The target is a type II toxin-antitoxin system RelE/ParE family toxin from Bacteroidota.

Target sequence: MKSGFNIIWSDEAKNNLLCIIDYFETNWNEKGLRNFFEKFEKTLQLISQNPQIFRLTNKRKNVRKCVFSKQTSIYYKFENNKVYLITLFDNRQNPKRLKILKVK

Starting binder sequence: DSEFEKAIEKLLKNAGVSPIAIIVIIFVVRIFIQNNGGGNDDFEDILKIVFKRFARKFPKEKVEKLLKEVFDEIAKYLKEEEEED

Predicted complex (target, then binder):
């Protein structure tokens, strides 16, 4: 049984994830990647089940911020049973170097 | 670590996909299944990008065949889950 809000990824958030993956692939061991994604999956599940749980960072646009780790924050909003992932900020990535997904 | 995930892992290992790529692919598949069972094209796009990135040394034909095999395993798993309802 699956419950909670559907997760919708923006193009920016998708590119952010790919940049994070590239960083880990280039500069780390398998354990670090596995730990990151286990925690990330649990955090997304929490947001999906209780999207109001993290505090507003922008009241005007209803944007909320989840501080996932020292390095990573998840910015999202929610409405109509959907969670919209806006940005995955991670200070270890360089998103300008990876332009894998185009805005169409 | 379900039998479904192990089947995908074995399929990817046999094709010569790197361990890091396998970790990413399994993660994306898991999120895809947990967050609405495949009605969302976002993770399909991510899987295609990951395959193109990690399998760029493979012929395009092999990459598309492998991608189809992974989606076939996902579809099989989702049908089995429906039968349990």
């Amino acid at each position: 049984m699956k419950s909670g809000f559907n997760i919708i990824w923006s193009d920016e958030a998708k590119n952010n994830l790919l940049c994070i993956i590239d960083y880990f692939e280039t500069n780390w061991n398998e354990k670090g990647l596995r730990n990151f994604f286990e925690k990330f999956e649990k955090t997304l599940q929490l947001i999906s089940q209780n999207p109001q749980i993290f505090r507003l960072t922008n009241k005007r646009k209803n944007v909320r911020k989840c501080v996932f780790s020292k390095q990573t924050s998840i910015y999202y909003k929610f409405e109509n049973n959907k969670v919209y992932l806006i940005t995955l900020f991670d200070n270890r990535q360089n998103p300008k170097r990876l332009k894998i997904l185009k805005v169409k | 670590d379900s039998e479904f995930e192990k089947a995908i892992e074995k399929l990817l290992k046999n094709a010569g996909v790197s361990p890091i790529a396998i970790i990413v692919i399994i993660f994306v598949v898991r999120i895809f299944i947990q967050n609405n069972g495949g009605g969302n094209d976002d993770f399909e796009d991510i899987l295609k990008i990951v395959f193109k990135r990690f399998a760029r040394k493979f012929p395009k034909e092999k990459v598309e065949k492998l991608l189809k095999e992974v989606f076939d395993e996902i579809a099989k798993y989702l049908k089995e889950e429906e039968e349990e309802d």

Every structure and outcome here is computed, and none rests on a binding measurement.

Would a binder with N to A at position 40 and F to Y at position 54 bind better or worse than the starting design?

Result: Neither; predicted binding is about the same. Position 40 makes no steady contact with either side chain. On the binder's third helix, Y54 lies against target I21 and E25 just as F54 does, so the added hydroxyl seems to contribute little. The starting design remains the working design.

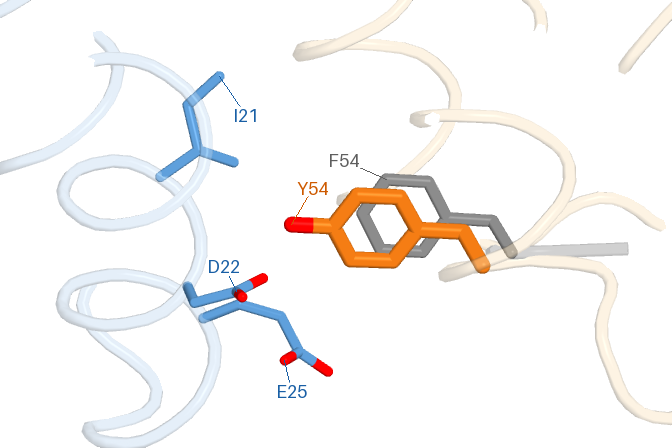
F to Y at position 54 beside target I21, D22 and E25, with the old side chain gray, the new one orange and target residues blue. Here and below, any dashes link polar atoms that lie close in one sampled model; the text counts only contacts that most of the models share.

How would F to Y at position 43 change the binder's engagement with the target?

Result: It strengthens predicted engagement, and this becomes the working design. F43 rests on target W9, whereas Y43 has no steady contact. The gains lie elsewhere: binder I31 reaches target L44, N35 hydrogen-bonds to the backbone of target I7, and D45 forms a salt bridge with target K14. The benefit may therefore be indirect.

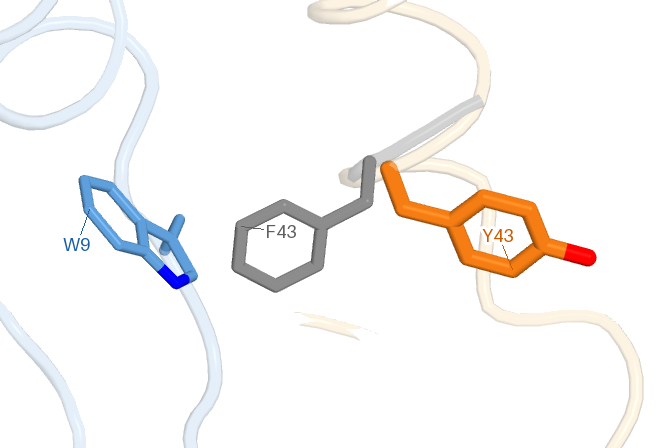
F to Y at position 43, shown with target W9.

What's the verdict on I to W at position 49 with E to R at position 81?

Result: Neutral, with predicted binding unchanged. W49 covers target L18 as isoleucine does, and position 81 stays off the interface. The binder shifts, gaining hydrophobic contacts along its second helix but losing the hydrogen bond from Q34 to target E41, which may even out. Neither mutation is kept.

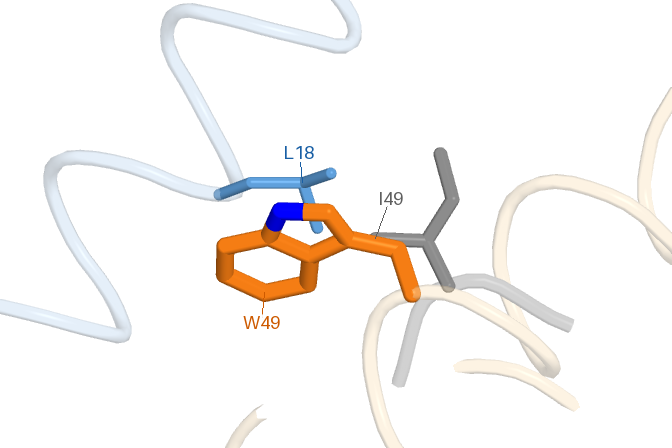
I to W at position 49, next to target L18.

Would F to G at position 27 with N to G at position 36 bind better or worse than the working design?

Result: Better, by prediction, and both mutations carry forward. In the second helix, F27 presses on target F37, E38 and E41, while G27 only grazes F37. G36, in the following loop, brushes target I7. The binder settles differently, with N35 replacing Q34 as hydrogen-bond partner to target E41. Removing the ring may let the helix seat more comfortably, though the loop glycine could also be responsible.

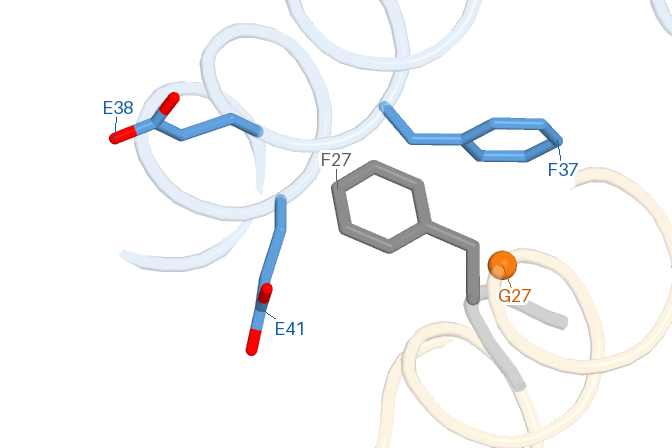
F to G at position 27, facing target F37, E38 and E41.

How would V to F at position 24, R to F at 30, F to N at 32 and N to E at 35 change engagement?

Result: Predicted engagement is far weaker, and the design is dropped. No reliable bound arrangement emerges, so only the old contacts offer clues. Binder V24 touches target I21, F32 lies on W9 and L17, and R30 and N35 both bond to E41. Removing that acid's partners while placing another acid nearby is a plausible cause, as is losing the ring at 32.

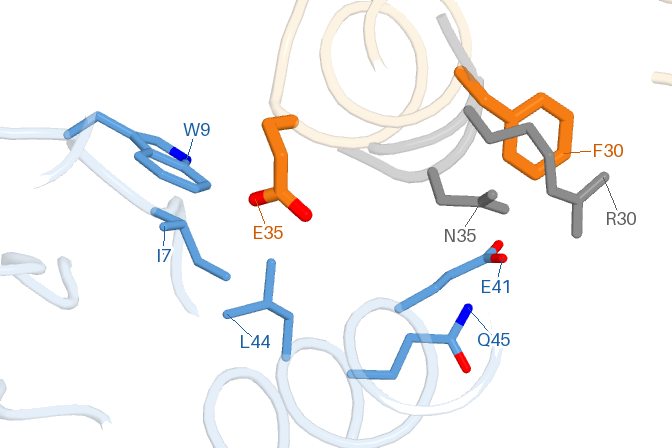
N to E at position 35 and R to F at 30, laid onto the earlier design's pose near target W9, E41 and L44.

What's the verdict on P to A at position 19 with I to K at position 49?

Result: Neutral; computed binding holds steady and the working design stays. Both proline and alanine at 19 skim target E30. K49 keeps the contact with target L18, probably because the hydrocarbon stem of lysine can stand in for isoleucine.

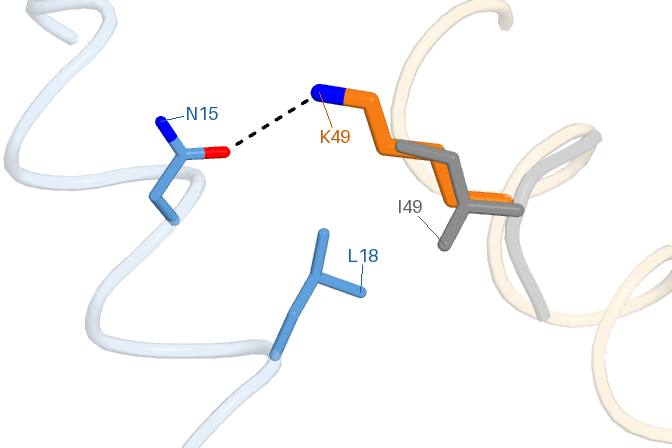
I to K at position 49, near target N15 and L18.

Would I to L at position 20 with V to I at position 28 bind better or worse?

Result: The prediction is about the same, so neither is adopted. L20 still meets target E25 and E30 but trades W28 for L33, one hydrophobic neighbour for another. Position 28 has only a glancing contact with target F37 either way.

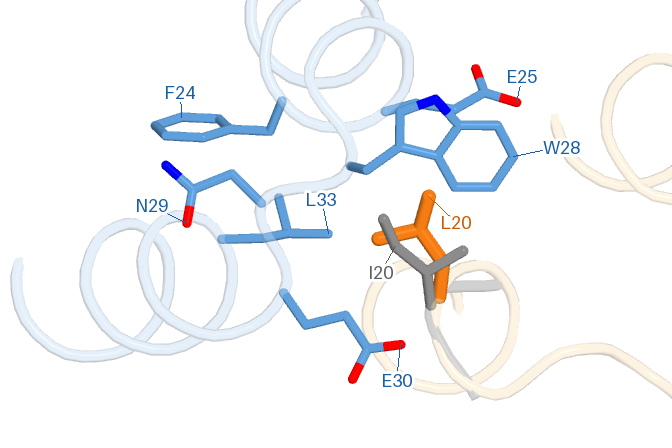
I to L at position 20, among target E25, W28, E30 and L33.

How would G to A at position 27 with I to L at position 31 change engagement?

Result: It leaves predicted engagement unchanged, and the pair is set aside. A27 rests on target F37, while position 31 moves from F37 and F40 to F40 and E41. As the binder shifts, Y43 hydrogen-bonds to target W9 and Q34 to the backbone of E41, but F32 leaves W9 and N35 leaves E41. Gains and losses appear to balance.

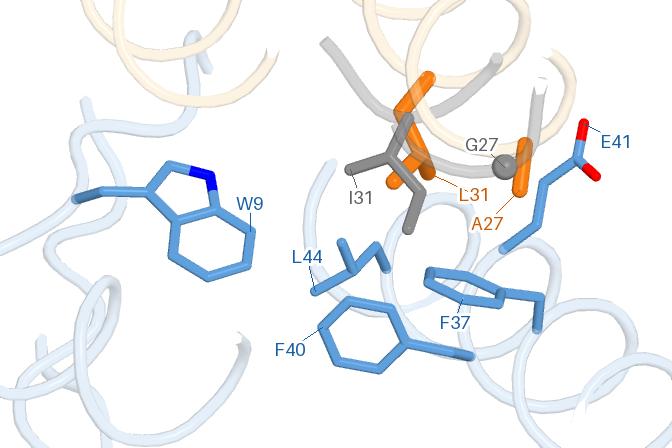
I to L at position 31 and G to A at 27, with target F37, F40 and E41.

What's the verdict on G to T at position 27, I to L at 31, R to V at 53 and F to H at 54?

Result: Unfavourable, with weaker predicted binding, so none is kept. T27 sits on target F37, and L31 again exchanges F37 for E41. V53 reaches target L101 but cannot make arginine's hydrogen bond to the backbone of L18. H54 hydrogen-bonds to target E25 while giving up I21. Crowding at 27 or the lost arginine could be responsible.

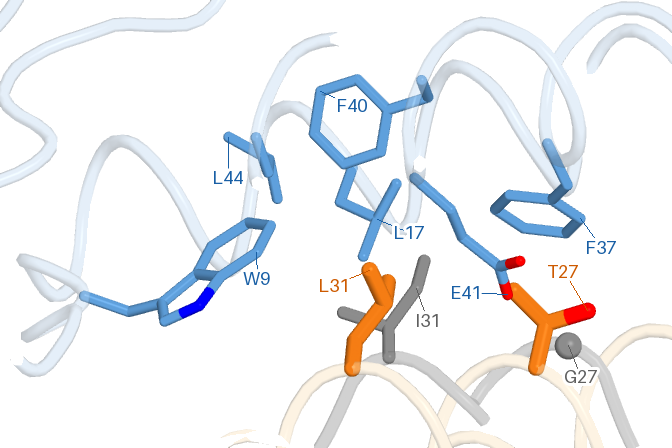
I to L at position 31 and G to T at 27, beside target F37, F40 and E41.

Would I to L at position 31 with F to L at position 54 bind better or worse?

Result: Better in the prediction, making this the working design. L31 keeps target F37 and F40 and adds E41, while L54 lets go of I21 and E25. Binder V28 closes onto target F37 and Q34 bonds to the backbone of E41, although F32 leaves W9 and N35 leaves E41. Leucine at 31 retains F37 here but not in the designs with alanine or threonine at 27, which suggests that it benefits from the room glycine leaves.

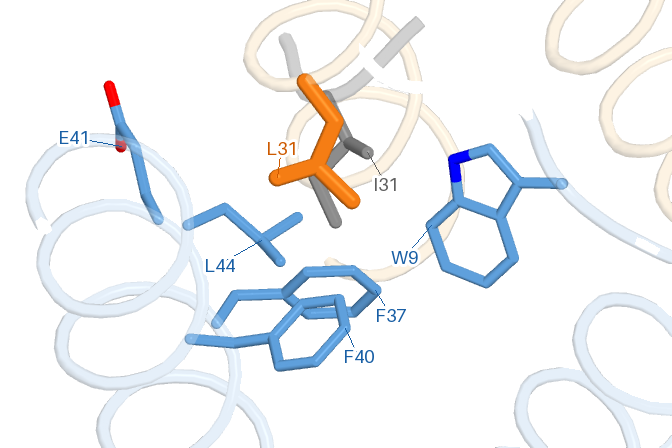
I to L at position 31, against target F37, F40 and E41.

How would L to W at position 31 change engagement?

Result: It greatly weakens predicted engagement, and leucine stays. W31 touches everything leucine does, plus target W9 and L17, yet binder V28 loses target F37 and Q34 loses E41. The large ring probably pushes its neighbours out of place. Touching more of the target need not mean fitting it better.

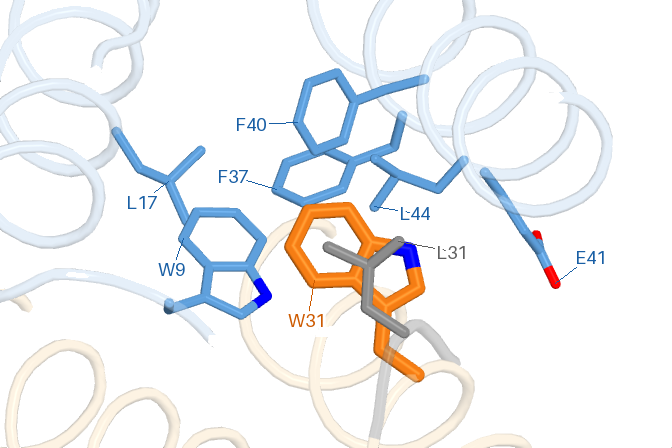
L to W at position 31, surrounded by target W9, L17, F37, F40 and E41.

What's the verdict on G to N at position 27, Q to D at 34, Y to R at 43 and R to K at 53?

Result: Strongly unfavourable, with much weaker predicted binding; all are discarded. D34 puts a negative charge beside target E41, where glutamine offers a backbone hydrogen bond. R43 abandons tyrosine's packing and hydrogen bond with target W9, and N27 fills the space by F37. Position 53 switches its salt bridge from target E25 to D22. Charge repulsion is one likely cost among several.

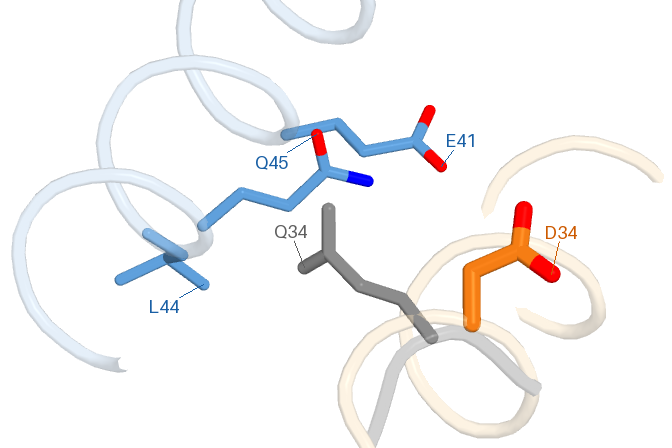
Q to D at position 34, near target E41, L44 and Q45.

Would R to K at position 53 alone bind better or worse?

Result: Neither; it is expected to bind about as well, and arginine stays. Both side chains form a salt bridge with target E25. This suggests that the previous design's loss comes mainly from its other mutations.

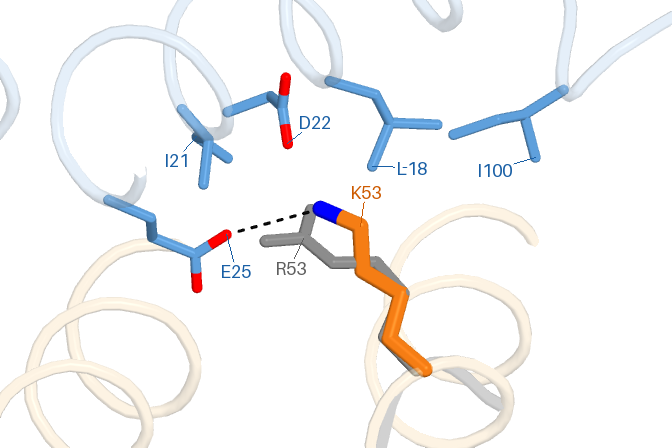
R to K at position 53, with target D22 and E25.

How would Q to L at position 34 with I to L at position 46 change engagement?

Result: Modelled engagement is unchanged, and neither is retained. L34 gives up glutamine's contacts with target E41 and Q45. Position 46 moves from target W9, K14 and L17 to K14 and L18. Either the glutamine is dispensable or L46 offsets its loss.

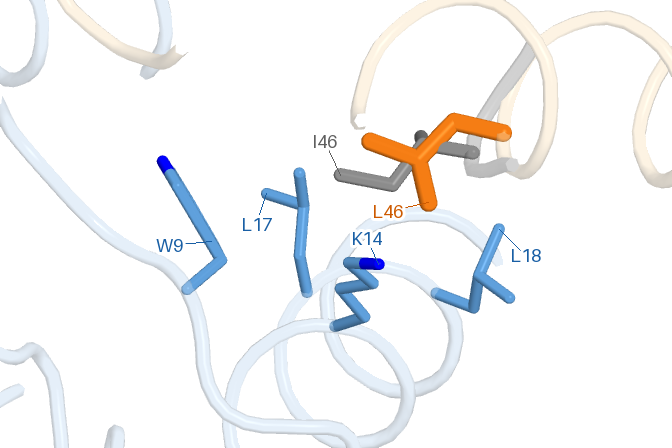
I to L at position 46, among target W9, K14, L17 and L18.

What's the verdict on D to F at position 42, Y to W at 43, I to L at 49 and V to A at 50?

Result: Very unfavourable; predicted binding falls sharply and the working design stands. F42 still touches target W9 and K14 but cannot reproduce aspartate's hydrogen bond to the W9 backbone or its salt bridge with K14. W43 reaches target L17 but loses the hydrogen bond to W9, and positions 49 and 50 withdraw from L18. Binder D45 also loses target K14. Stripping this polar network probably hurts, though no mutation is isolated.

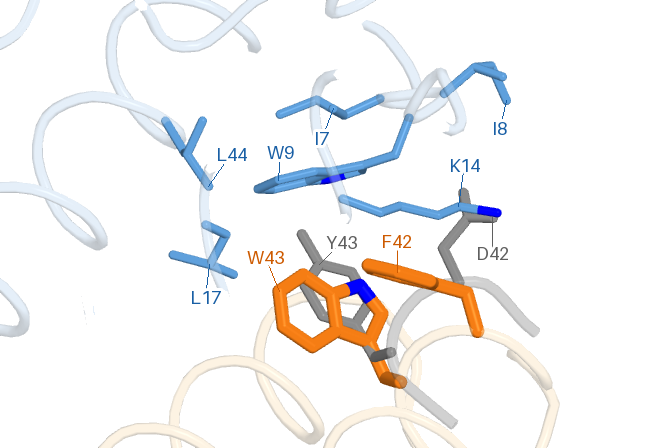
D to F at position 42 and Y to W at 43, near target W9, K14 and L17.

Would V to I at position 28, G to S at 36, I to L at 46 and A to S at 55 bind better or worse?

Result: Better, as predicted for the set, which becomes the working design. I28 stays on target F37, and L46 trades W9 for L18 while keeping K14 and L17. S36 brushes target K2, and position 55 remains off the interface. Subtly improved packing is plausible, but I28 and L46 each appear in an earlier neutral design, so the contacts do not settle the cause.

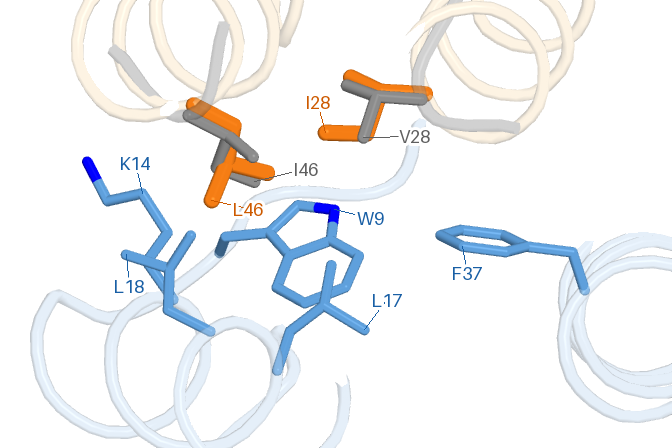
I to L at position 46 and V to I at 28, with target K14, L17, L18 and F37.

How would G to E at position 27 change engagement?

Result: It weakens predicted engagement, so glycine stays. E27 lies on target F37, and binder R30 loses its salt bridge with target E41. An acid probably suits this tight, aromatic spot poorly and may compete for the arginine.

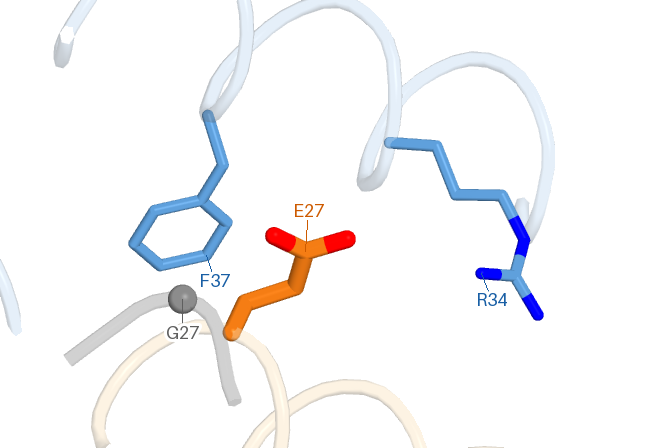
G to E at position 27, beside target R34 and F37.

What's the verdict on I to E at position 49?

Result: Neutral, with no change in predicted binding, and isoleucine stays. E49 still touches target L18. Since tryptophan and lysine are tolerated too, this position probably lies at the exposed rim.

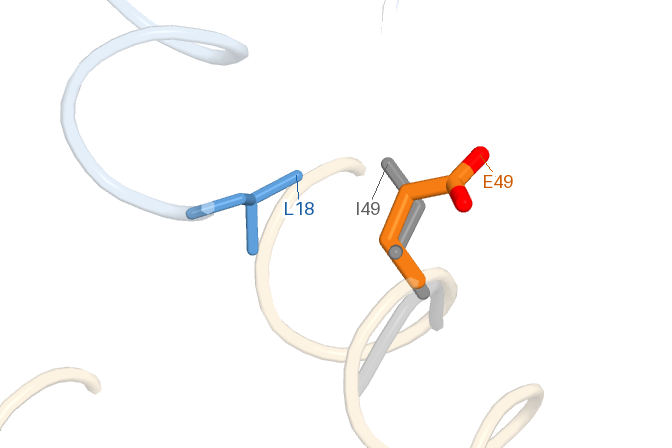
I to E at position 49, next to target L18.

Would L to F at position 54 bind better or worse?

Result: Neither; the prediction is about the same, and leucine stays. F54 regains target I21 and E25, while binder I20 loses target W28. This hints that the earlier gain from changing positions 31 and 54 together owes more to L31.

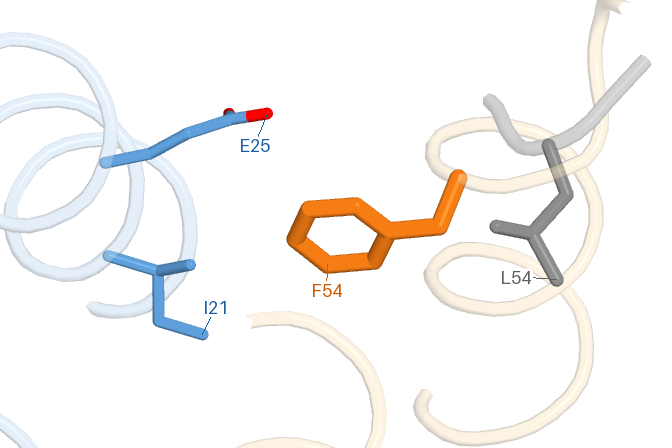
L to F at position 54, facing target I21 and E25.

The best design overall carries G27, I28, L31, S36, Y43, L46, L54 and S55. It is predicted to bind far better than the starting design, with a confidently modelled interface.

Final binder sequence: DSEFEKAIEKLLKNAGVSPIAIIVIIGIVRLFIQNSGGGNDDYEDLLKIVFKRLSRKFPKEKVEKLLKEVFDEIAKYLKEEEEED

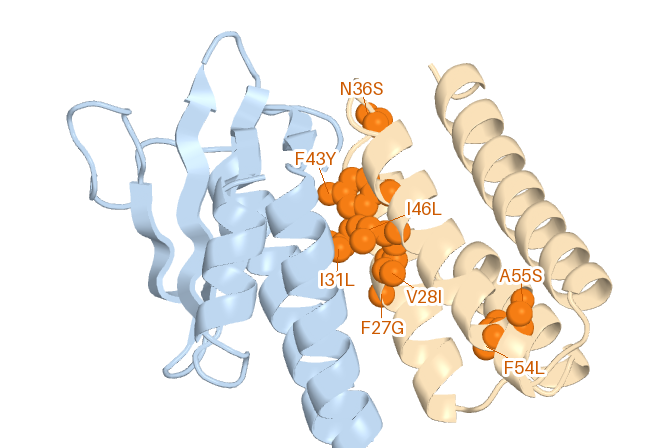
The whole final complex, with the target pale blue, the binder pale orange and side chains that differ from the start as orange spheres.

The predictions favor medium-sized aliphatic side chains along this target's hydrophobic surface: binder I20, I23 and V24 against target I21, W28 and L33, I28 and L31 against F37 and F40, and L46 against L17 and L18. They favor minimal bulk at binder position 27, where glycine does well and alanine is tolerated.

Around that core, they favor complementary polar groups: binder R30 and Q34 at target E41, N35 at the backbone of I7, D42 and Y43 at W9, D42 and D45 at K14, and arginine or lysine at 53 near D22 and E25. Binder positions 49 and 54 are comparatively forgiving. The predictions argue against tryptophan at 31 and glutamate at 27 and, less directly, against acids beside target E41 or removing the polar partners of target W9 and K14.